# Editing a nanobody against a bacterial SCP2 domain

The starting design is a 120-residue nanobody, set against an SCP2 sterol-binding domain-containing protein from a Myxococcales bacterium.

Target: MPDASTSFTRDIPERIAKNPARASLIGATFVFRITGEGGGTWTVALKDNAGVVPGEAEDADCTLTMTHDAWREISDHPGRAMHHFTSGVVQVTGNAMLAIKLPAIIG

Starting nanobody: QVQLQESGGGSVQAGGSLRLSCVASGSVSSIVVMDWYRQAPGKQRELVAGIDSDGVTAYGDFVKGRFTISRDNAKNTVYLQMDSLKPEDTAVYYCAALLLNRRNRFEVYWGHGTQVTVSS

Modelled complex:
Amino acid sequence: MPDASTSFTRDIPERIAKNPARASLIGATFVFRITGEGGGTWTVALKDNAGVVPGEAEDADCTLTMTHDAWREISDHPGRAMHHFTSGVVQVTGNAMLAIKLPAIIG
Amino acid sequence: QVQLQESGGGSVQAGGSLRLSCVASGSVSSIVVMDWYRQAPGKQRELVAGIDSDGVTAYGDFVKGRFTISRDNAKNTVYLQMDSLKPEDTAVYYCAALLLNRRNRFEVYWGHGTQVTVSS
Repeated sequence: MPDASTSFTRDIPERIAKNPARASLIGATFVFRITGEGGGTWTVALKDNAGVVPGEAEDADCTLTMTHDAWREISDHPGRAMHHFTSGVVQVTGNAMLAIKLPAIIG
Repeated sequence: QVQLQESGGGSVQAGGSLRLSCVASGSVSSIVVMDWYRQAPGKQRELVAGIDSDGVTAYGDFVKGRFTISRDNAKNTVYLQMDSLKPEDTAVYYCAALLLNRRNRFEVYWGHGTQVTVSS
């Protein structure tokens, strides 16, 4: 069960690097705010020059906010991601249609 | 706007079966997920089963193959078949719908719930 720092500094960048053209087809920038102990804020760009940087981009298309525990639970059970939007465990601002596309790229 | 109406709850002996139904009406074309949740007194609401617009399903860990979610798109209805019921399954079961509106924002609608009671 990876913590958020490992996910955003190693795992997601490695997935992007394996198929950067596929990642770039999303055409959007995402901010992840992972709250609580061990959390942090990261920007995931899934467009030209796809990658992950720490911090919050001002012009993100979609921002996802969740606790660190929720992040771990999604990592362990990726098929439940959509139901976390229903329950409010993952809060989304901006273009929520883009959030629906994320599991295929980074999950 | 979406309205959700649950039915099919009731009392049953342990080992028995019930089938819950949830009928959606209103702006149903915007629905991206339909879920069943349950809540027992003093407990947090928990996912039982869900189905997305592509027919992909998910289940809570406690289900262990005993429940099956299905959908009839022509009737805008989702069903929860509950077999091998246990007293621990006693709860109010809620239907929920996640919508993507015209502004690309999520909206969530909940039914009123239906009581399921399983006697030992």

All structures and binding outcomes here come from a model, not from measurement. Numbering runs sequentially along each chain rather than by an antibody scheme.

The binder lies along the target helix carrying R80, H83 and T86. Binder D35 hydrogen-bonds to H83 and T86, Y37 to the H83 backbone, and D61 forms a salt bridge with R80. The CDR3 loop covers a neighbouring hydrophobic patch, including target F85 and M97. Every edit is to the binder, and each variant is compared with the best design so far, the template.

## 1. Do D52T, R103S and R105K tend to improve or spoil binding?

Seemingly neither: predicted binding is about level, so the template stays. Positions 52 and 103 have no lasting target contact before or after. In CDR3, K105 keeps arginine's hydrogen bond to the backbone of target G94, though it no longer rests against that residue.

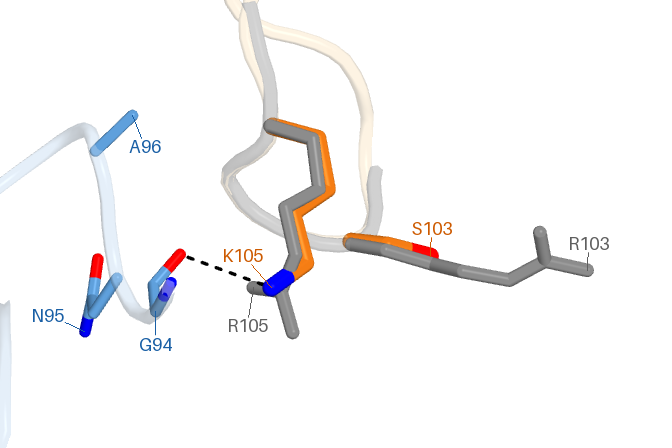
R105K and R103S near target G94, N95 and A96, with old side chains gray, new ones orange and the target blue. Only one of the repeated predictions is pictured each time, with dashes for its possible hydrogen bonds; the text counts only contacts that most of the models share.

## 2. In which direction do L98V and L100R push binding?

Sharply downward, in the model, which finds no reliable pose. In the template, these CDR3 leucines cover target F85 and T86, and A96 and M97, respectively. Valine's shorter reach and arginine's charge may both suit this greasy surface poorly.

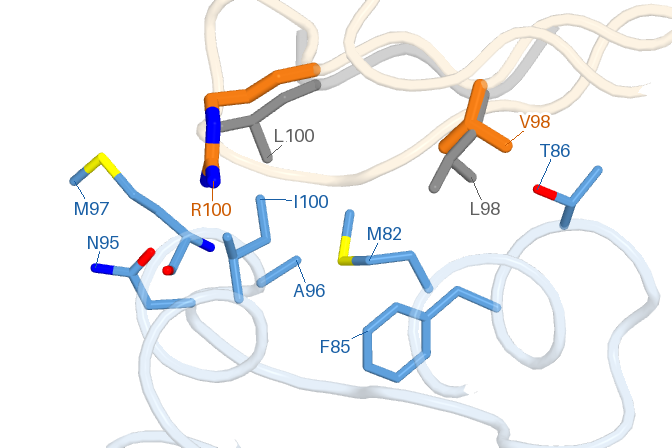
L100R and L98V, overlaid on the earlier pose, near target F85, T86, A96 and M97.

## 3. Do D35E and V108S damage the interface?

Yes, predicted binding suffers badly, and the pose becomes uncertain. A longer glutamate could misalign CDR1's hydrogen bonds to target H83 and T86, while serine replaces a valine lying against T86. Their effects can't be separated here.

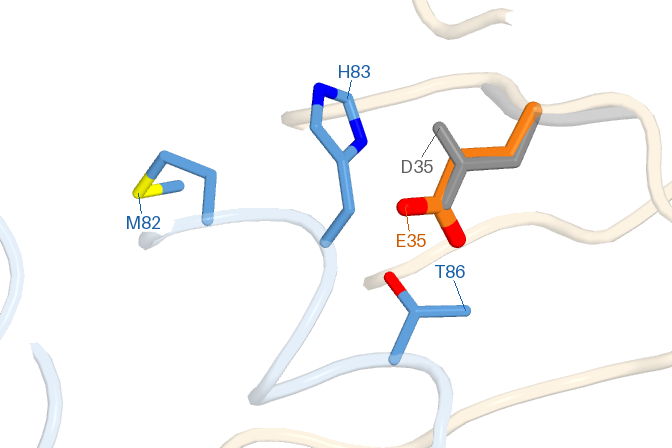
D35E, overlaid on the earlier pose, near target M82, H83 and T86.

## 4. Is the D35N, Y59F, F106R variant worth pursuing?

No, it is predicted to bind far worse, with no dependable pose. Binder F106 normally nestles among target F85, V92, A96 and I100, an unlikely home for arginine. N35 also gives up the charge beside H83. Y59 bonds to R80 through its backbone, which phenylalanine could in principle preserve.

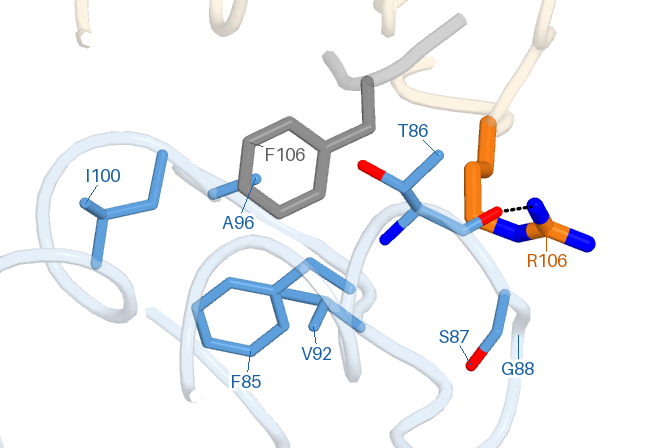
F106R near target F85, V92, A96 and I100.

## 5. Do D35P, Y59G and V108M tend to improve or spoil binding?

They spoil predicted binding severely and leave the pose unresolved. Proline cannot reproduce D35's side-chain hydrogen bonds, glycine may loosen the backbone facing target R80, and methionine puts a longer chain beside T86.

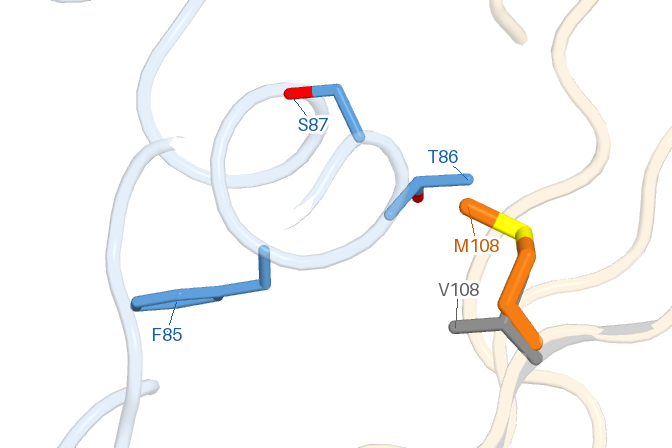
V108M, overlaid on the earlier pose, near target F85, T86 and S87.

## 6. Which way do V33Y, I51A and A58P push binding?

Far downward, by prediction. Y33 touches target H83 as well as M82, A51 loses a faint H83 contact, and P58 trades H83 for G79 and R80. The unedited D35 loses its bonds to H83 and T86, perhaps crowded out by tyrosine.

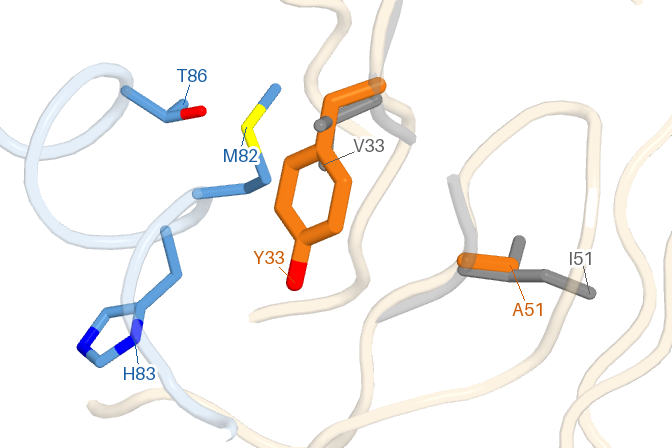
V33Y and I51A near target M82, H83 and T86.

## 7. Do G50S and A58G harm the interface?

Yes, modelled binding falls steeply. In CDR2, S50 only grazes target H83, as glycine did, while G58 loses alanine's contact with it. The D35–H83 bond and Y37's contact with target S87 vanish too, suggesting a closely tailored fit around the histidine.

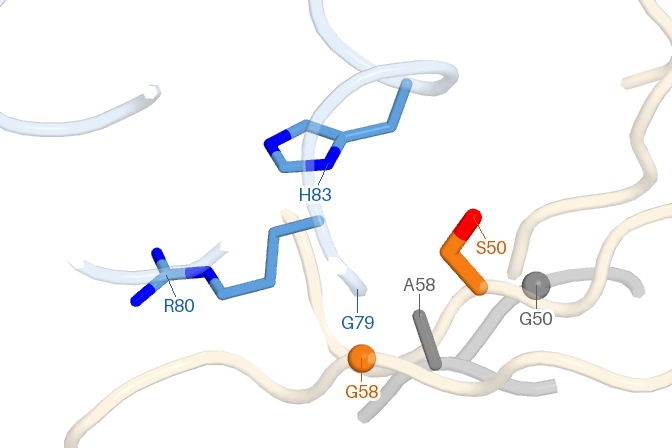
A58G and G50S near target G79, R80 and H83.

## 8. Is the Y59R, F106M variant worth pursuing?

No, expected binding is much weaker, and no trustworthy pose emerges. Methionine is hydrophobic but may not fill the site as a flat ring does. R59 also adds positive charge near target R80.

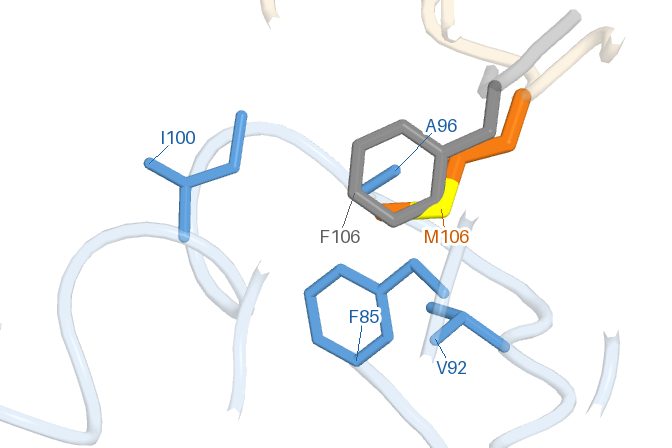
F106M among target F85, V92, A96 and I100.

## 9. Do S30G, R105K and V108S tend to improve or spoil binding?

They improve predicted binding, and all three enter the template. S108 replaces valine's nonpolar contact with a hydrogen bond to the backbone of target T86. K105 keeps the G94 bond, and position 30 remains off the interface. Binder V33 gains contact with H83, and L47 with R80.

The new bond is a plausible cause, though not an isolated one. It also suggests that D35E was the liability in variant 3.

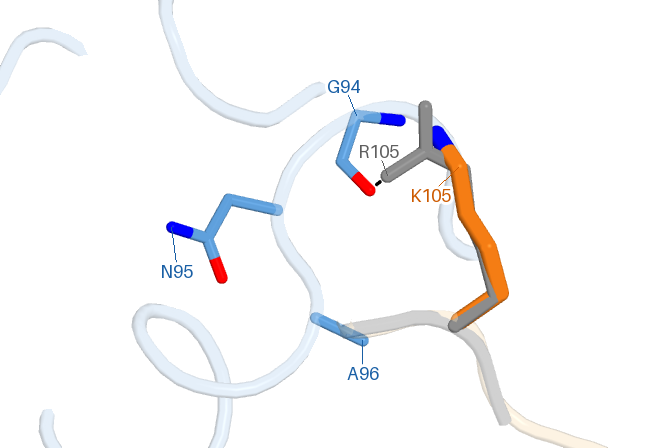
R105K near target G94, N95 and A96.

## 10. In which direction do V28T and S108V push binding?

Downward, the model says. V108 still touches target T86 but cannot bond to its backbone, and binder L47 loses R80. Position 28 has no steady contact either way, so the missing hydroxyl at 108 is the likelier explanation.

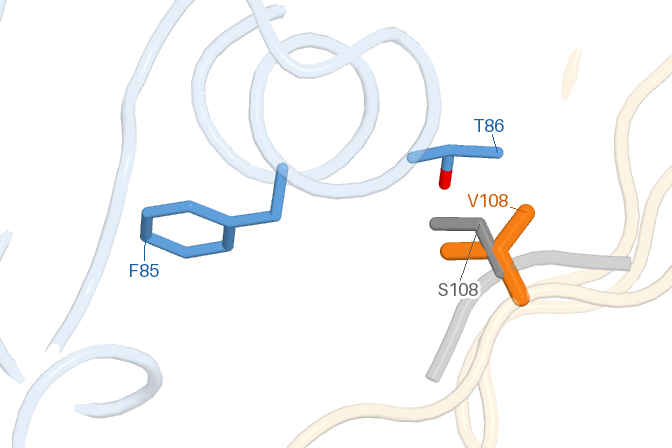
S108V near target F85 and T86.

## 11. Do V33A and L99K damage the interface?

No, predicted binding benefits, and both join the template. A33 only brushes target M82 and H83, where valine pressed against them, and position 99 stays clear of the target. Binder A58 takes up contact with R80 as L47 loses it, and framework W110 reaches S87. A smaller residue 33 may let the binder settle closer, but neither edit is tested alone.

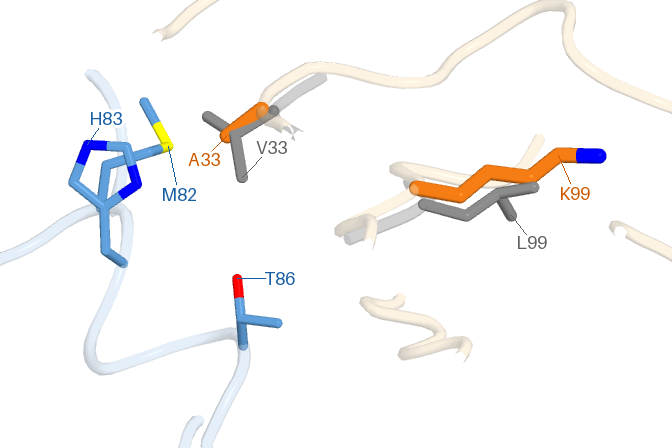
V33A and L99K near target M82, H83 and T86.

## 12. Is the F106Y, S108A variant worth pursuing?

No, computed binding is far worse, with no clear pose. Tyrosine brings a hydroxyl into the hydrophobic site, while alanine removes the one bonding to target T86. Either could be costly.

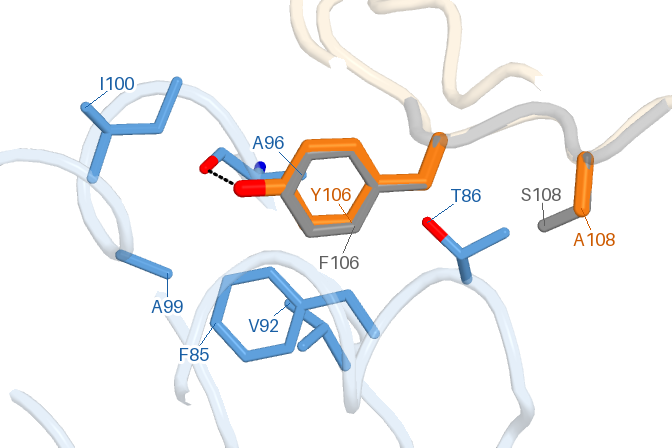
F106Y and S108A near target F85, T86, V92 and I100.

## 13. Do I51L and L100V tend to improve or spoil binding?

They tend to spoil it in the model. Position 51 still skims target H83, while V100 keeps M97 but loses A96, probably for lack of reach. Binder F106 picks up target A99, but W110 leaves S87.

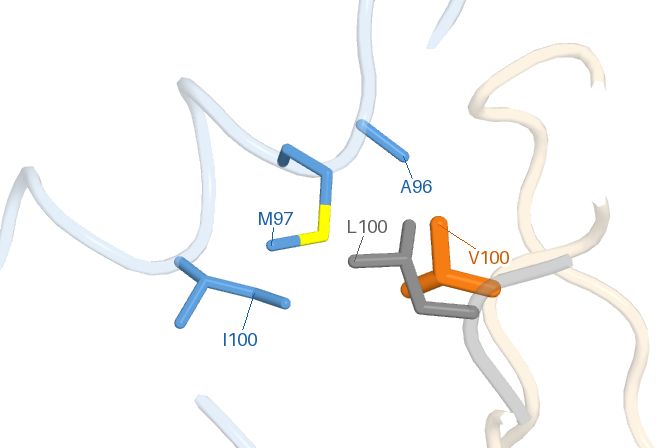
L100V near target A96, M97 and I100.

## 14. Which way do V28I, R103S and S108T push binding?

Downward, as predicted here. Positions 28 and 103 stay off the target. T108 touches T86 but lacks serine's hydrogen bond, perhaps because branching misdirects its hydroxyl. Binder L98 gains target M82, while W110 loses S87.

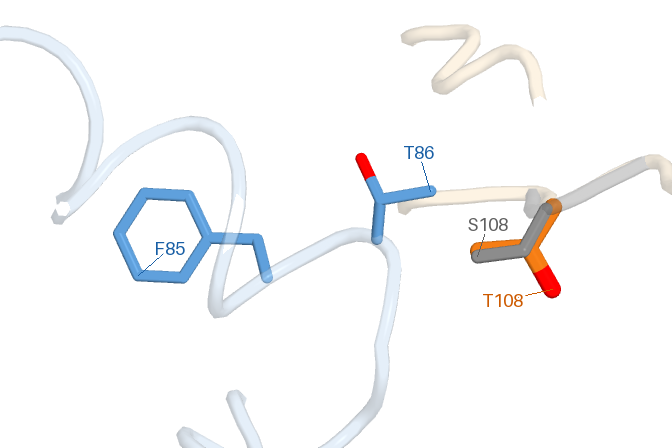
S108T near target F85 and T86.

## 15. Do D35E, F106S and S108R harm the interface?

Yes, predicted binding drops heavily, and the pose is in doubt. The edits lengthen the acid facing target H83, strip the ring from the hydrophobic site and put a bulky charge beside T86. Any could contribute.

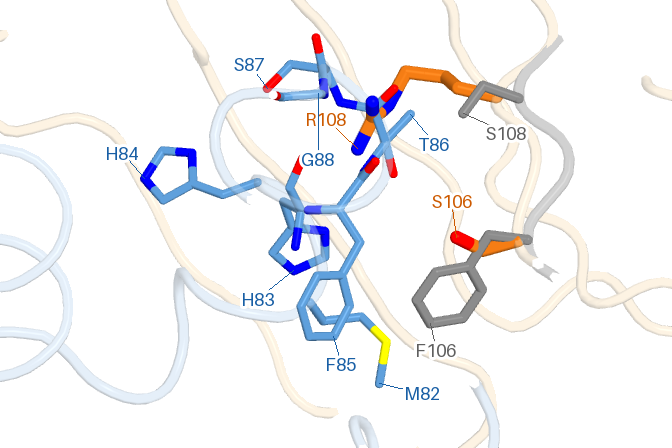
F106S and S108R, overlaid on the earlier pose, near target H83, F85 and T86.

## 16. Is the K99V, E107D, S108V variant worth pursuing?

No, it is expected to bind worse. Positions 99 and 107 make no steady contact, while V108 again forfeits the T86 bond. Binder Y37 gains target T86 and L98 gains M82, which apparently does not compensate, and W110 loses S87.

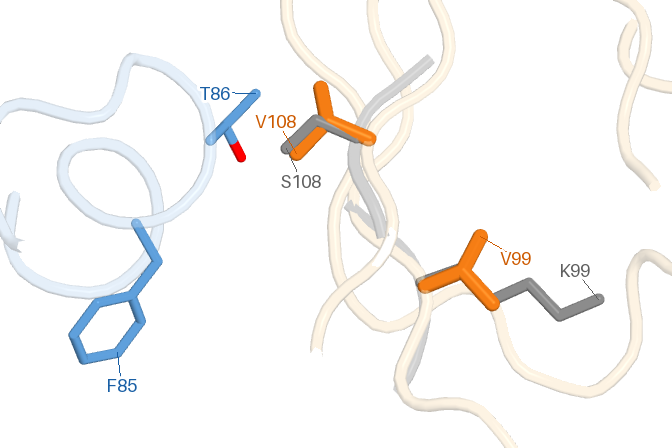
S108V and K99V near target F85 and T86.

## 17. Do A33V, K105E and S108V tend to improve or spoil binding?

They greatly spoil modelled binding. V33 sits against target M82 again, but the backbone bonds to G94 and T86 both go, as do the A58–R80 and W110–S87 contacts. E105 merely brushes A96; unlike lysine, its side chain cannot donate a hydrogen bond to a carbonyl.

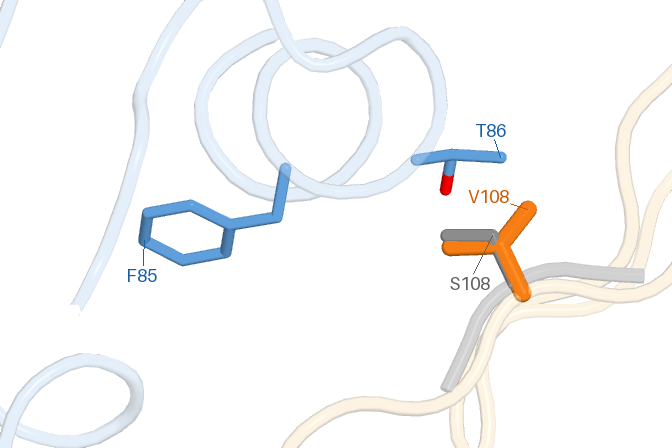
S108V beside target F85 and T86.

## 18. In which direction do G50T and K105M push binding?

Steeply downward, by prediction. M105 loses the target G94 bond and only skims A96. T50 grazes H83, yet the D35–H83 bond disappears, as it did when serine occupied position 50. Binder A33 gains firmer contact with M82, while W110 loses S87.

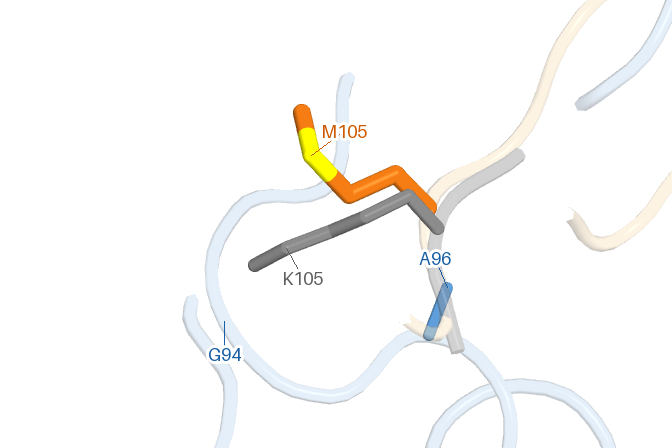
K105M near target G94 and A96.

## What this target wants

The best design is variant 11, which carries S30G, V33A, L99K, R105K and V108S. Its pose is modelled confidently, and it is predicted to bind better than the start.

Final nanobody: QVQLQESGGGSVQAGGSLRLSCVASGSVSGIVAMDWYRQAPGKQRELVAGIDSDGVTAYGDFVKGRFTISRDNAKNTVYLQMDSLKPEDTAVYYCAALKLNRRNKFESYWGHGTQVTVSS

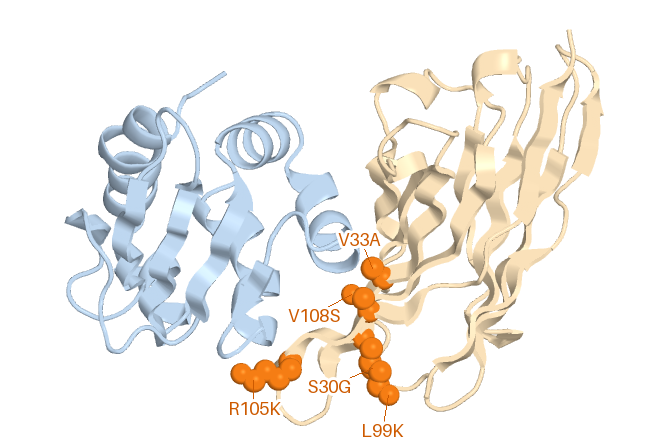
The final complex, with the target pale blue, the binder pale orange and changed side chains as orange spheres.

Since edits always come in groups, each position's preference is an inference. Along the target's H83 helix, the predictions favor aspartate at binder position 35, small neighbours in A33, G50 and A58, and serine at 108 to bond with T86. Binder Y37, L47 and W110 also line this helix, while D61 and the Y59 backbone hold R80.

Over the hydrophobic patch, they favor phenylalanine at 106 and leucines at 98 and 100. At its edge, N104 pairs backbone to backbone with target A96, and lysine or arginine at 105 bonds to G94.

They disfavor replacing D35 or F106, adding bulk around target H83, putting charge into the hydrophobic patch, and giving up the bonds to the G94 and T86 backbones.